# A nanobody against a Haliscomenobacter response regulator

The surface covered by this nanobody spanned parts of two helices and the neighboring loops, where acidic and polar side chains surrounded exposed leucines. It belonged to a response regulator transcription factor from Haliscomenobacter, possibly a single domain of that protein. All structures and binding outcomes here were computed, and none was measured.

Target sequence: MKILICESEEVLLAAIEFRLRKQGFAVAFCKKKASVEEHVLKEDPDLVLIDLDMGKQSGLEIVRLVQQLQGPKAKTLLLADPDEEEKIVEGFAIGINDFLSKPFKPAELILRVRRILGK

Starting nanobody: QVKLQESGGGLVQPGESLTLSCAVSVRLSSFVALGWYRQAPGKQREMVASILDDGKTIYLDSVKGRFTVSRDNTKNTVKLQMNSLKPEDTAIYYCNARLRIGGTTYQYWGQGTQVTVSS

The predicted pose of the binder on its target:
Amino acid sequence: MKILICESEEVLLAAIEFRLRKQGFAVAFCKKKASVEEHVLKEDPDLVLIDLDMGKQSGLEIVRLVQQLQGPKAKTLLLADPDEEEKIVEGFAIGINDFLSKPFKPAELILRVRRILGK
Amino acid sequence: QVKLQESGGGLVQPGESLTLSCAVSVRLSSFVALGWYRQAPGKQREMVASILDDGKTIYLDSVKGRFTVSRDNTKNTVKLQMNSLKPEDTAIYYCNARLRIGGTTYQYWGQGTQVTVSS
Repeated sequence: MKILICESEEVLLAAIEFRLRKQGFAVAFCKKKASVEEHVLKEDPDLVLIDLDMGKQSGLEIVRLVQQLQGPKAKTLLLADPDEEEKIVEGFAIGINDFLSKPFKPAELILRVRRILGK
Repeated sequence: QVKLQESGGGLVQPGESLTLSCAVSVRLSSFVALGWYRQAPGKQREMVASILDDGKTIYLDSVKGRFTVSRDNTKNTVKLQMNSLKPEDTAIYYCNARLRIGGTTYQYWGQGTQVTVSS
């Protein structure tokens, strides 16, 4: 199973990658030089991990694009700060599978990912 | 039922050309993305070329300038023109369609066609 990570904070991204790879997942990243469409088509992910705070680009816009391209093939998990409740509610209205509040423990991330993917 | 059937694979020498064709059993006007993926022995399936509903094309870097994806809505076909073939292009090539049906997007795959470029 492949996980596409859309996270701009380098330290958090590295920690997430390390933990997911230890669990046997294939991991890929959204890089600035390629569009989200390009990443989704190239990677064909089963789960997209999306930080709501992607700097200039909204995490919710990324969710919508992933759902348009992948449909039920890909699940979505939002990473959000505690004060983003309104955006989290909007995320569920558009169909995310779950969210995870920052800061989070690595075990918490793994549990959510496994549950979403039925592992 | 949506069905995809590939054709046009075969054995060729380096530098030669092949055209792959994919017959799609429904109108292409519903597509979100159409494209070609390939899988070599012992490797993961990778995106080779895709065409989005707005006409944008996306290519694997190693095939840019050599391969061209196109569609024909009248014949409900998707084509991959492969020029300057190399032994590294040897793989099973799969047609992929991402179609919007009933408000959601579904992926469909063909059974694949073998392309072998002699070394």

Residues are numbered sequentially along each chain, without an antibody numbering scheme. At the outset, the nanobody's framework met the target's Leu41 and Lys42, CDR2 lay against Glu37 and Glu38, and CDR3 reached Asp44 and the stretch from Gln68 to Gln70. Each variant carried one or two swaps in the nanobody and was compared with the incumbent, the best design up to that point.

## The binding loops around the target's Leu41

Applied to the starting design, proline in place of Ala33 together with threonine in place of Ser50 was predicted to strongly disfavor binding. Both original residues, in CDR1 and CDR2 respectively, had only grazed the target's Leu41, and the variant could not be placed reliably. Proline removes a backbone hydrogen-bond donor and may have distorted CDR1, but neither swap was tested alone.

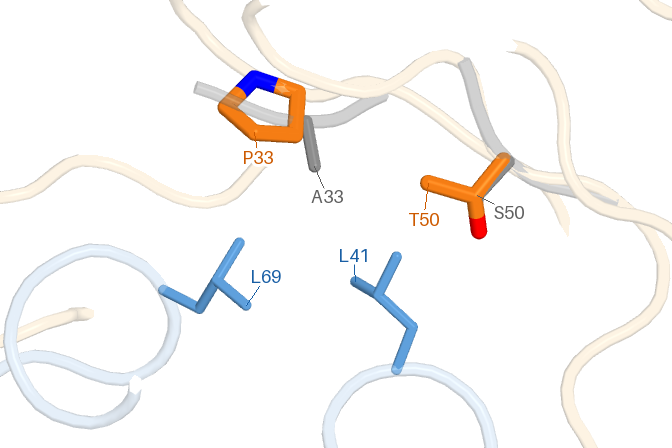
Proline at 33 and threonine at 50, overlaid on the earlier pose near Leu41 and Leu69, with old side chains gray, new ones orange and target residues blue. Throughout, dashed lines are the polar contacts of just the one model drawn; the text counts only contacts that most of the models share.

For arginine in place of Tyr59, the predicted effect was very unfavorable. This CDR2 tyrosine had brushed the target's Lys42, and no dependable binding position emerged for the variant. A positive charge near that lysine may have been unwelcome.

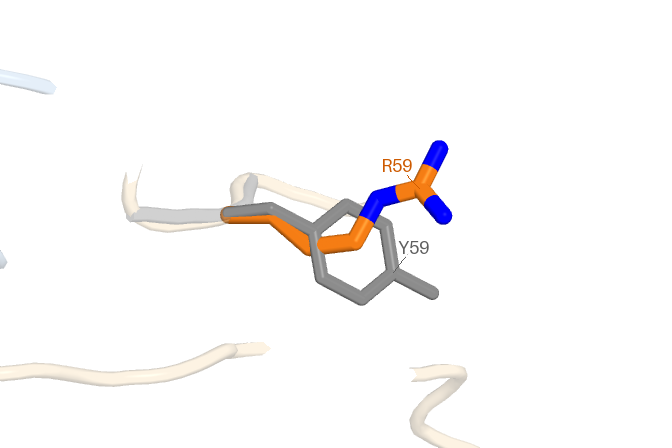
Arginine in place of Tyr59, overlaid on the earlier pose, with no target residue near enough to draw.

Valine in place of Ala33 was likely a major setback. The alanine's light touch on the target's Leu41 gave way to an uncertain placement. Both variants that enlarged this residue fared badly, suggesting room for little more than a methyl group.

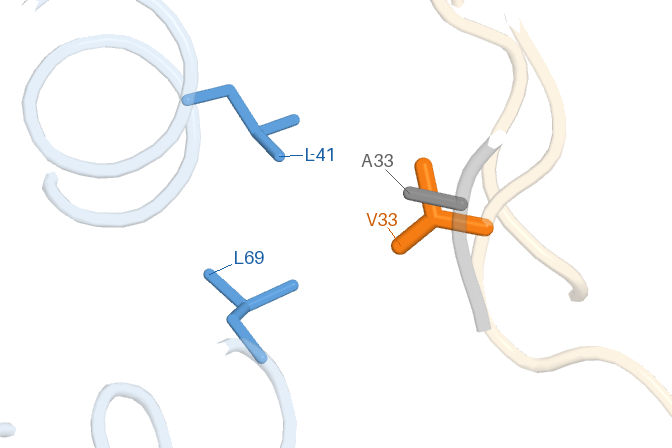
Valine in place of Ala33, with the target's Leu41 and Leu69.

Once phenylalanine stood in place of Tyr106, predicted affinity was lower. This CDR3 tyrosine had no lasting contact with the target, yet removing its hydroxyl left the complex poorly defined. The contacts did not explain the loss.

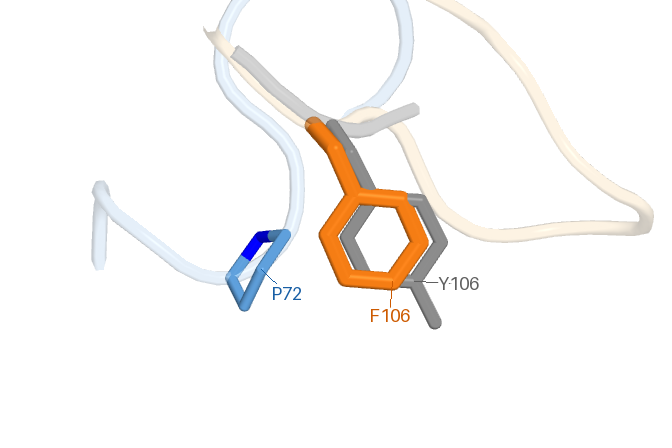
Phenylalanine in place of Tyr106, with the target's Pro72.

## CDR2 along the acidic helix

Arginine in place of Leu52 strongly disfavored binding in the model. The leucine had rested against the target's Glu37. Arginine might have paired with that acid, but no convincing complex formed, perhaps because the site suited a compact hydrocarbon side chain.

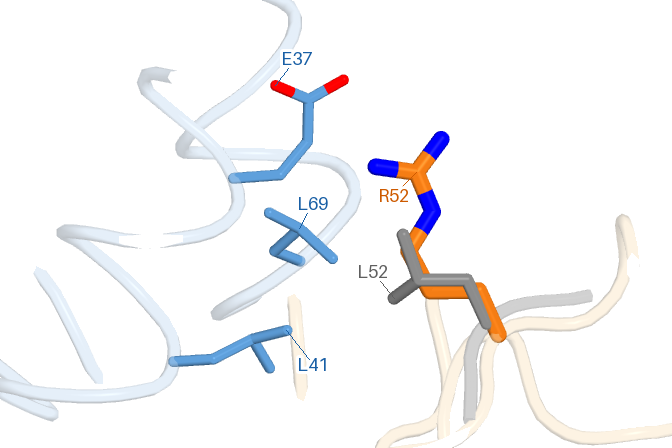
Arginine in place of Leu52, overlaid on the earlier pose beside the target's Glu37, Leu41 and Leu69.

Tryptophan in place of Leu52 was also computed to be very unfavorable. The fit against the target's Glu37 again gave way to an unresolved arrangement. Since tryptophan is uncharged, size seemed the problem common to both swaps.

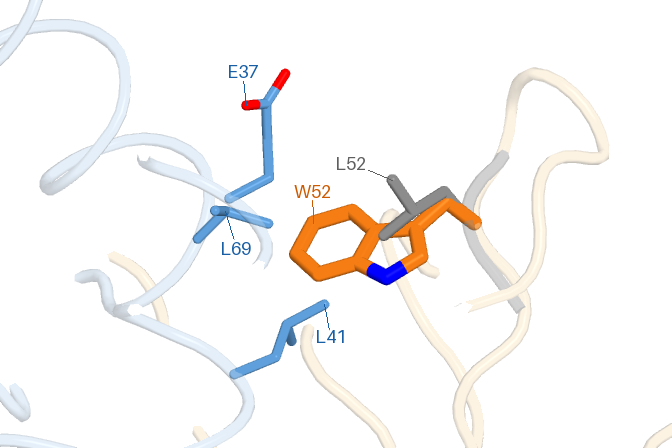
Tryptophan in place of Leu52, overlaid on the earlier pose beside the target's Glu37, Leu41 and Leu69.

Asparagine in place of Lys56 was a likely setback. The lysine had skimmed the target's Ser35, whereas the shorter asparagine kept no regular contact. Losing a positive charge near an acidic helix may have mattered more than losing that faint touch.

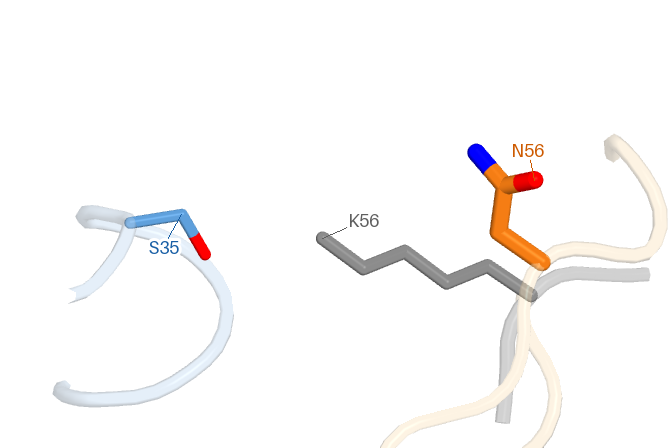
Asparagine in place of Lys56, with the target's Ser35.

## Between the target's two helices

With lysine in place of Arg98, affinity was expected to be much lower. This CDR3 arginine had lain against the target's Leu41, formed a salt bridge with Asp44, and hydrogen-bonded to Gln70 and the backbone of Leu69. Lysine kept the charge, but the variant found no reliable position. Arginine's broad guanidinium group can serve several partners at once, which a single amine probably could not match.

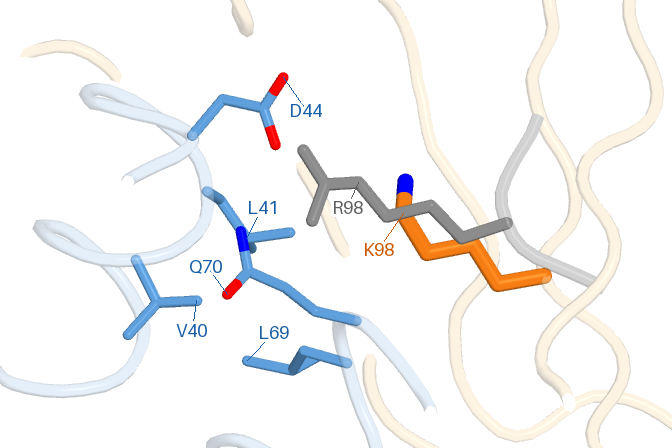
Lysine in place of Arg98, with the target's Val40, Leu41, Asp44, Leu69 and Gln70.

Lysine in place of Ile58, combined with methionine in place of Arg98, was predicted to weigh heavily against binding. The CDR2 isoleucine had leaned on the target's Glu38, and the variant's placement was unresolved. Methionine could supply neither the arginine's salt bridge nor its hydrogen-bond donors, a plausible cause, though the effect of the lysine could not be separated out.

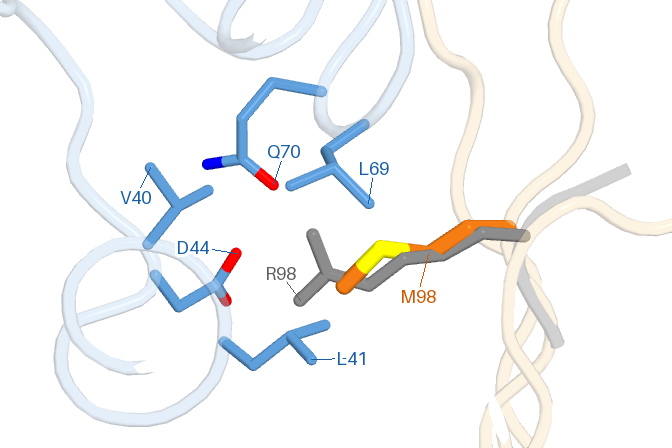
Methionine in place of Arg98, overlaid on the earlier pose with the target's Val40, Leu41, Asp44, Leu69 and Gln70.

For methionine in place of Leu34 with valine in place of Ser50, the computed verdict was favorable. Position 34 in CDR1 had no persistent target contact before or after. At position 50, valine nestled against the target's Leu41, which serine had hardly reached. That hydrophobic contact was the more evident explanation, although neither swap was isolated. Both were carried forward in the new incumbent.

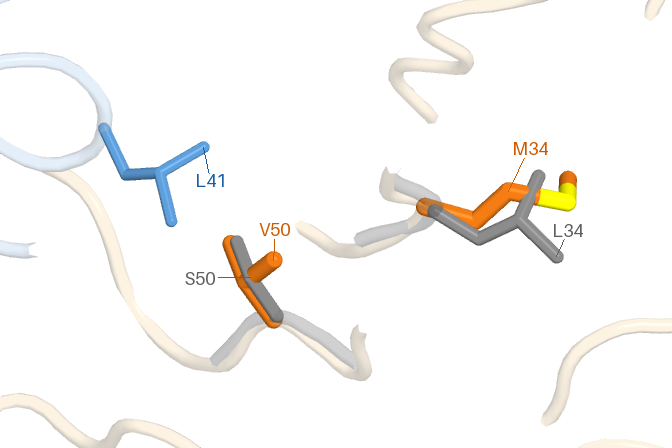
Valine in place of Ser50 and methionine in place of Leu34, with the target's Leu41.

## CDR3 at the polar edge

Leucine in place of Phe31 with arginine in place of Gln107 was likely a step backward. Neither residue at CDR1 position 31 held a steady target contact. The glutamine had hydrogen-bonded to the target's Asp44 and Gln70. Its replacement formed a salt bridge with Asp44 but sat near the target's positive Lys73, and the nanobody's Arg98 lost its own bridge to Asp44.

Elsewhere, the nanobody's Val32 and Ile58 gained contact with the target's Gln68 and Glu37 respectively, while its Asp61 came near the like-charged Glu38. The arginines may have competed for one acid, though a cost from the leucine remained possible.

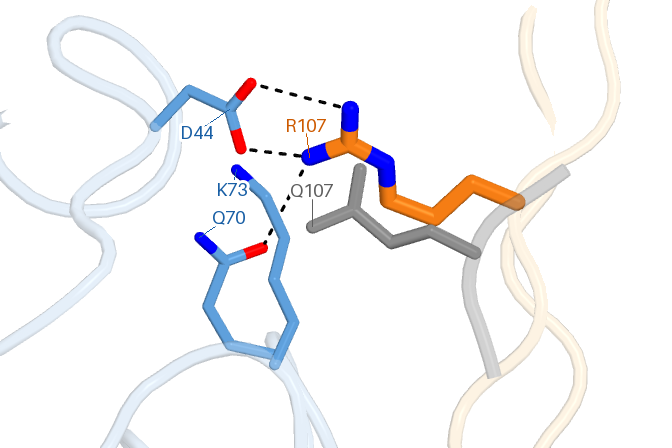
Arginine in place of Gln107, with the target's Asp44, Gln70 and Lys73.

Once serine was in place of Thr105, modelled affinity fell. Both residues lay against the target's Gln68 and hydrogen-bonded to its backbone, so the contacts offered no explanation. Threonine's extra methyl group may have helped steady the loop.

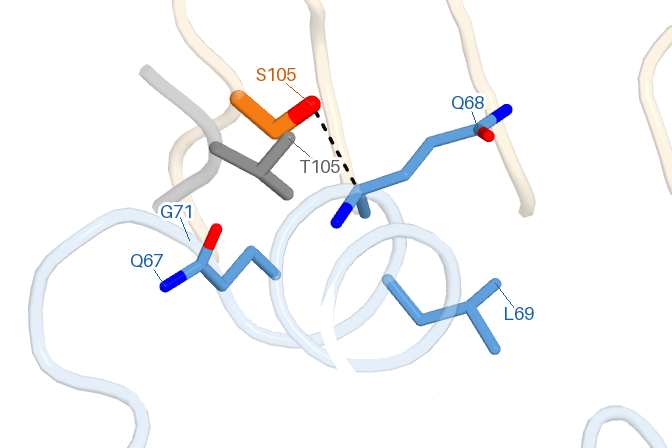
Serine in place of Thr105, with the target's Gln67, Gln68, Leu69 and Gly71.

Applied to the incumbent, leucine in place of Gln107 disfavored predicted binding. Leucine touched the target's Gln70 but could not reproduce the glutamine's hydrogen bonds. The nanobody's Arg98 also lost its bonds to Asp44 and Gln70, and its Lys56 lost a salt bridge that the incumbent made with the target's Glu37. New contact between Val32 and the target's Gln68 did not compensate. Both replacements at 107 thus suggested that the neutral amide supported the polar network around Arg98.

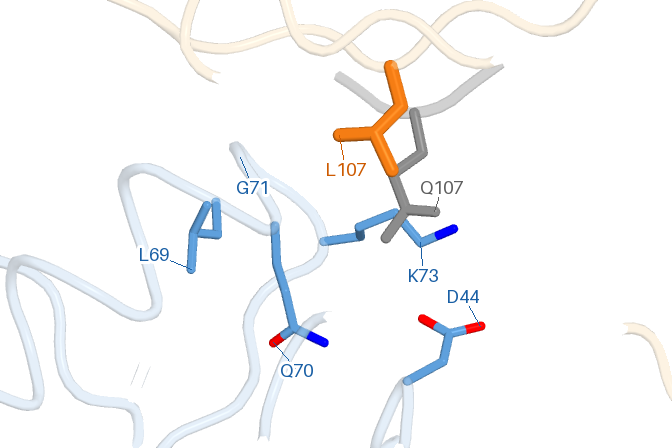
Leucine in place of Gln107, with the target's Asp44, Leu69, Gln70, Gly71 and Lys73.

## The helical face and its rim

Isoleucine in place of Leu52 had essentially no predicted effect. It kept the contact with the target's Glu37 and also reached Leu41. This fitted the idea that the site accepted a leucine-sized hydrocarbon, but the added contact brought no benefit, and leucine stayed.

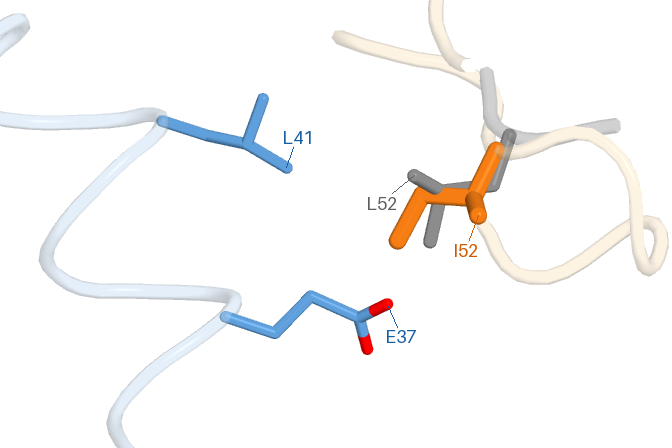
Isoleucine in place of Leu52, with the target's Glu37 and Leu41.

Tyrosine in place of Ile58 was a likely improvement. Where isoleucine had met only the target's Glu38, tyrosine spread across Glu37, Glu38 and Leu41 and hydrogen-bonded to Glu37. A flat ring tipped with a hydroxyl seemed well suited to a surface that mixed hydrocarbon and acid. Although the nanobody's Thr105 no longer pressed against the target's Gln68, this variant became the incumbent.

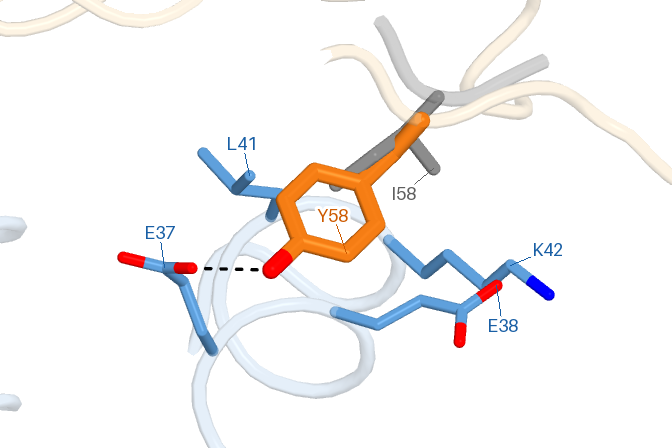
Tyrosine in place of Ile58, with the target's Glu37, Glu38, Leu41 and Lys42.

With leucine in place of Val32, expected affinity was lower. In the incumbent, this CDR1 valine only just reached the target's Gln68 and Leu69, while leucine made fuller contact with both. The contacts therefore did not account for the decline, though the longer side chain may have strained the fit.

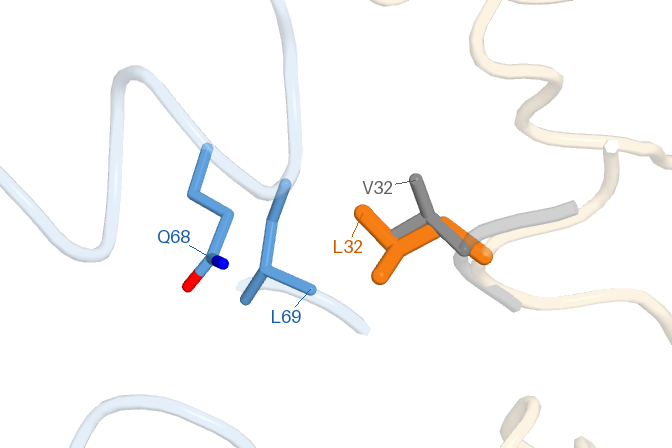
Leucine in place of Val32, with the target's Gln68 and Leu69.

Glycine in place of Tyr59 was binding-neutral in the model. Faint contacts with the target's Glu38 and Lys42 disappeared, while the nanobody's Thr105 settled back against Gln68. The ring appeared dispensable, so the earlier arginine had probably introduced a problem of its own. The incumbent kept its tyrosine.

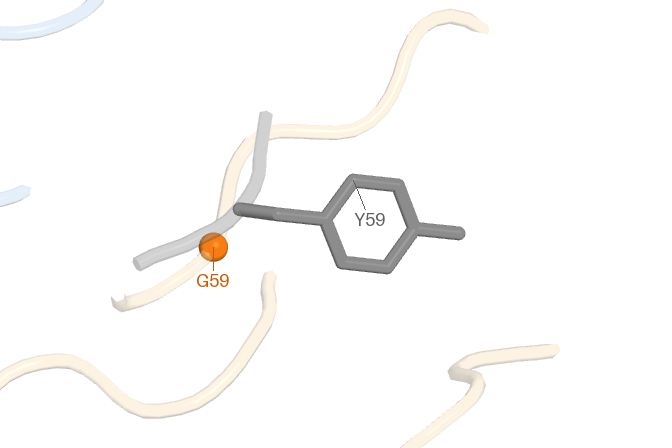
Glycine in place of Tyr59, with no target residue near enough to draw.

For aspartate in place of Gly102, the prediction was favorable. Neither residue at this CDR3 position made a sustained target contact, leaving the gain unexplained, although aspartate may have restricted the loop's flexibility. The swap was kept.

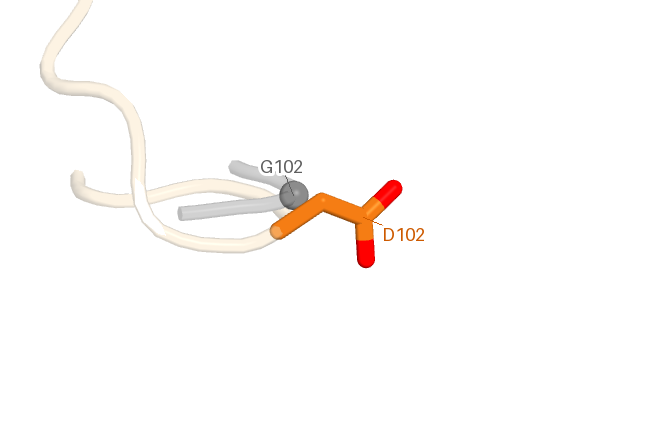
Aspartate in place of Gly102, with no target residue near enough to draw.

## The assembled interface

The best design carried Met34, Val50, Tyr58 and Asp102. It was predicted to bind much better than the starting nanobody, although its modelled interface was only moderately certain.

Final nanobody: QVKLQESGGGLVQPGESLTLSCAVSVRLSSFVAMGWYRQAPGKQREMVAVILDDGKTYYLDSVKGRFTVSRDNTKNTVKLQMNSLKPEDTAIYYCNARLRIDGTTYQYWGQGTQVTVSS

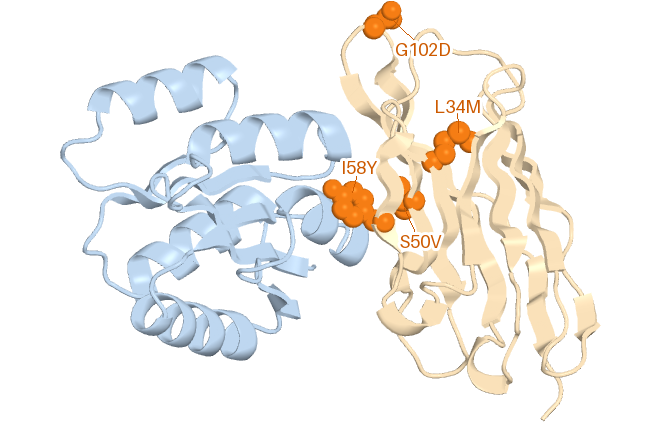
The final complex, with the target pale blue, the nanobody pale orange and side chains that differ from the start as orange spheres.

The predictions favored a binder that surrounded the target's Leu41. The nanobody's Met47, Val50, Tyr58 and Arg98 covered that side chain, while Tyr37 hydrogen-bonded to its backbone. Along the acidic helix, the preferred residues were leucine or isoleucine at nanobody position 52 and tyrosine at 58, whose hydroxyl could bond to the target's Glu37.

At the polar edge, the models favored Arg98 and Gln107 sharing the target's Asp44 and Gln70, with Thr105 bonded to the backbone of Gln68 and Thr104 resting on Pro72. They also preferred keeping the nanobody's Lys56 and Tyr106, and gaining Asp102, for less evident reasons.

The predictions argued against larger side chains at nanobody positions 32, 33 and 52, arginine at 59, and swaps that disturbed the network around Arg98. An added contact did not by itself improve predicted binding, particularly when it came at the expense of that network.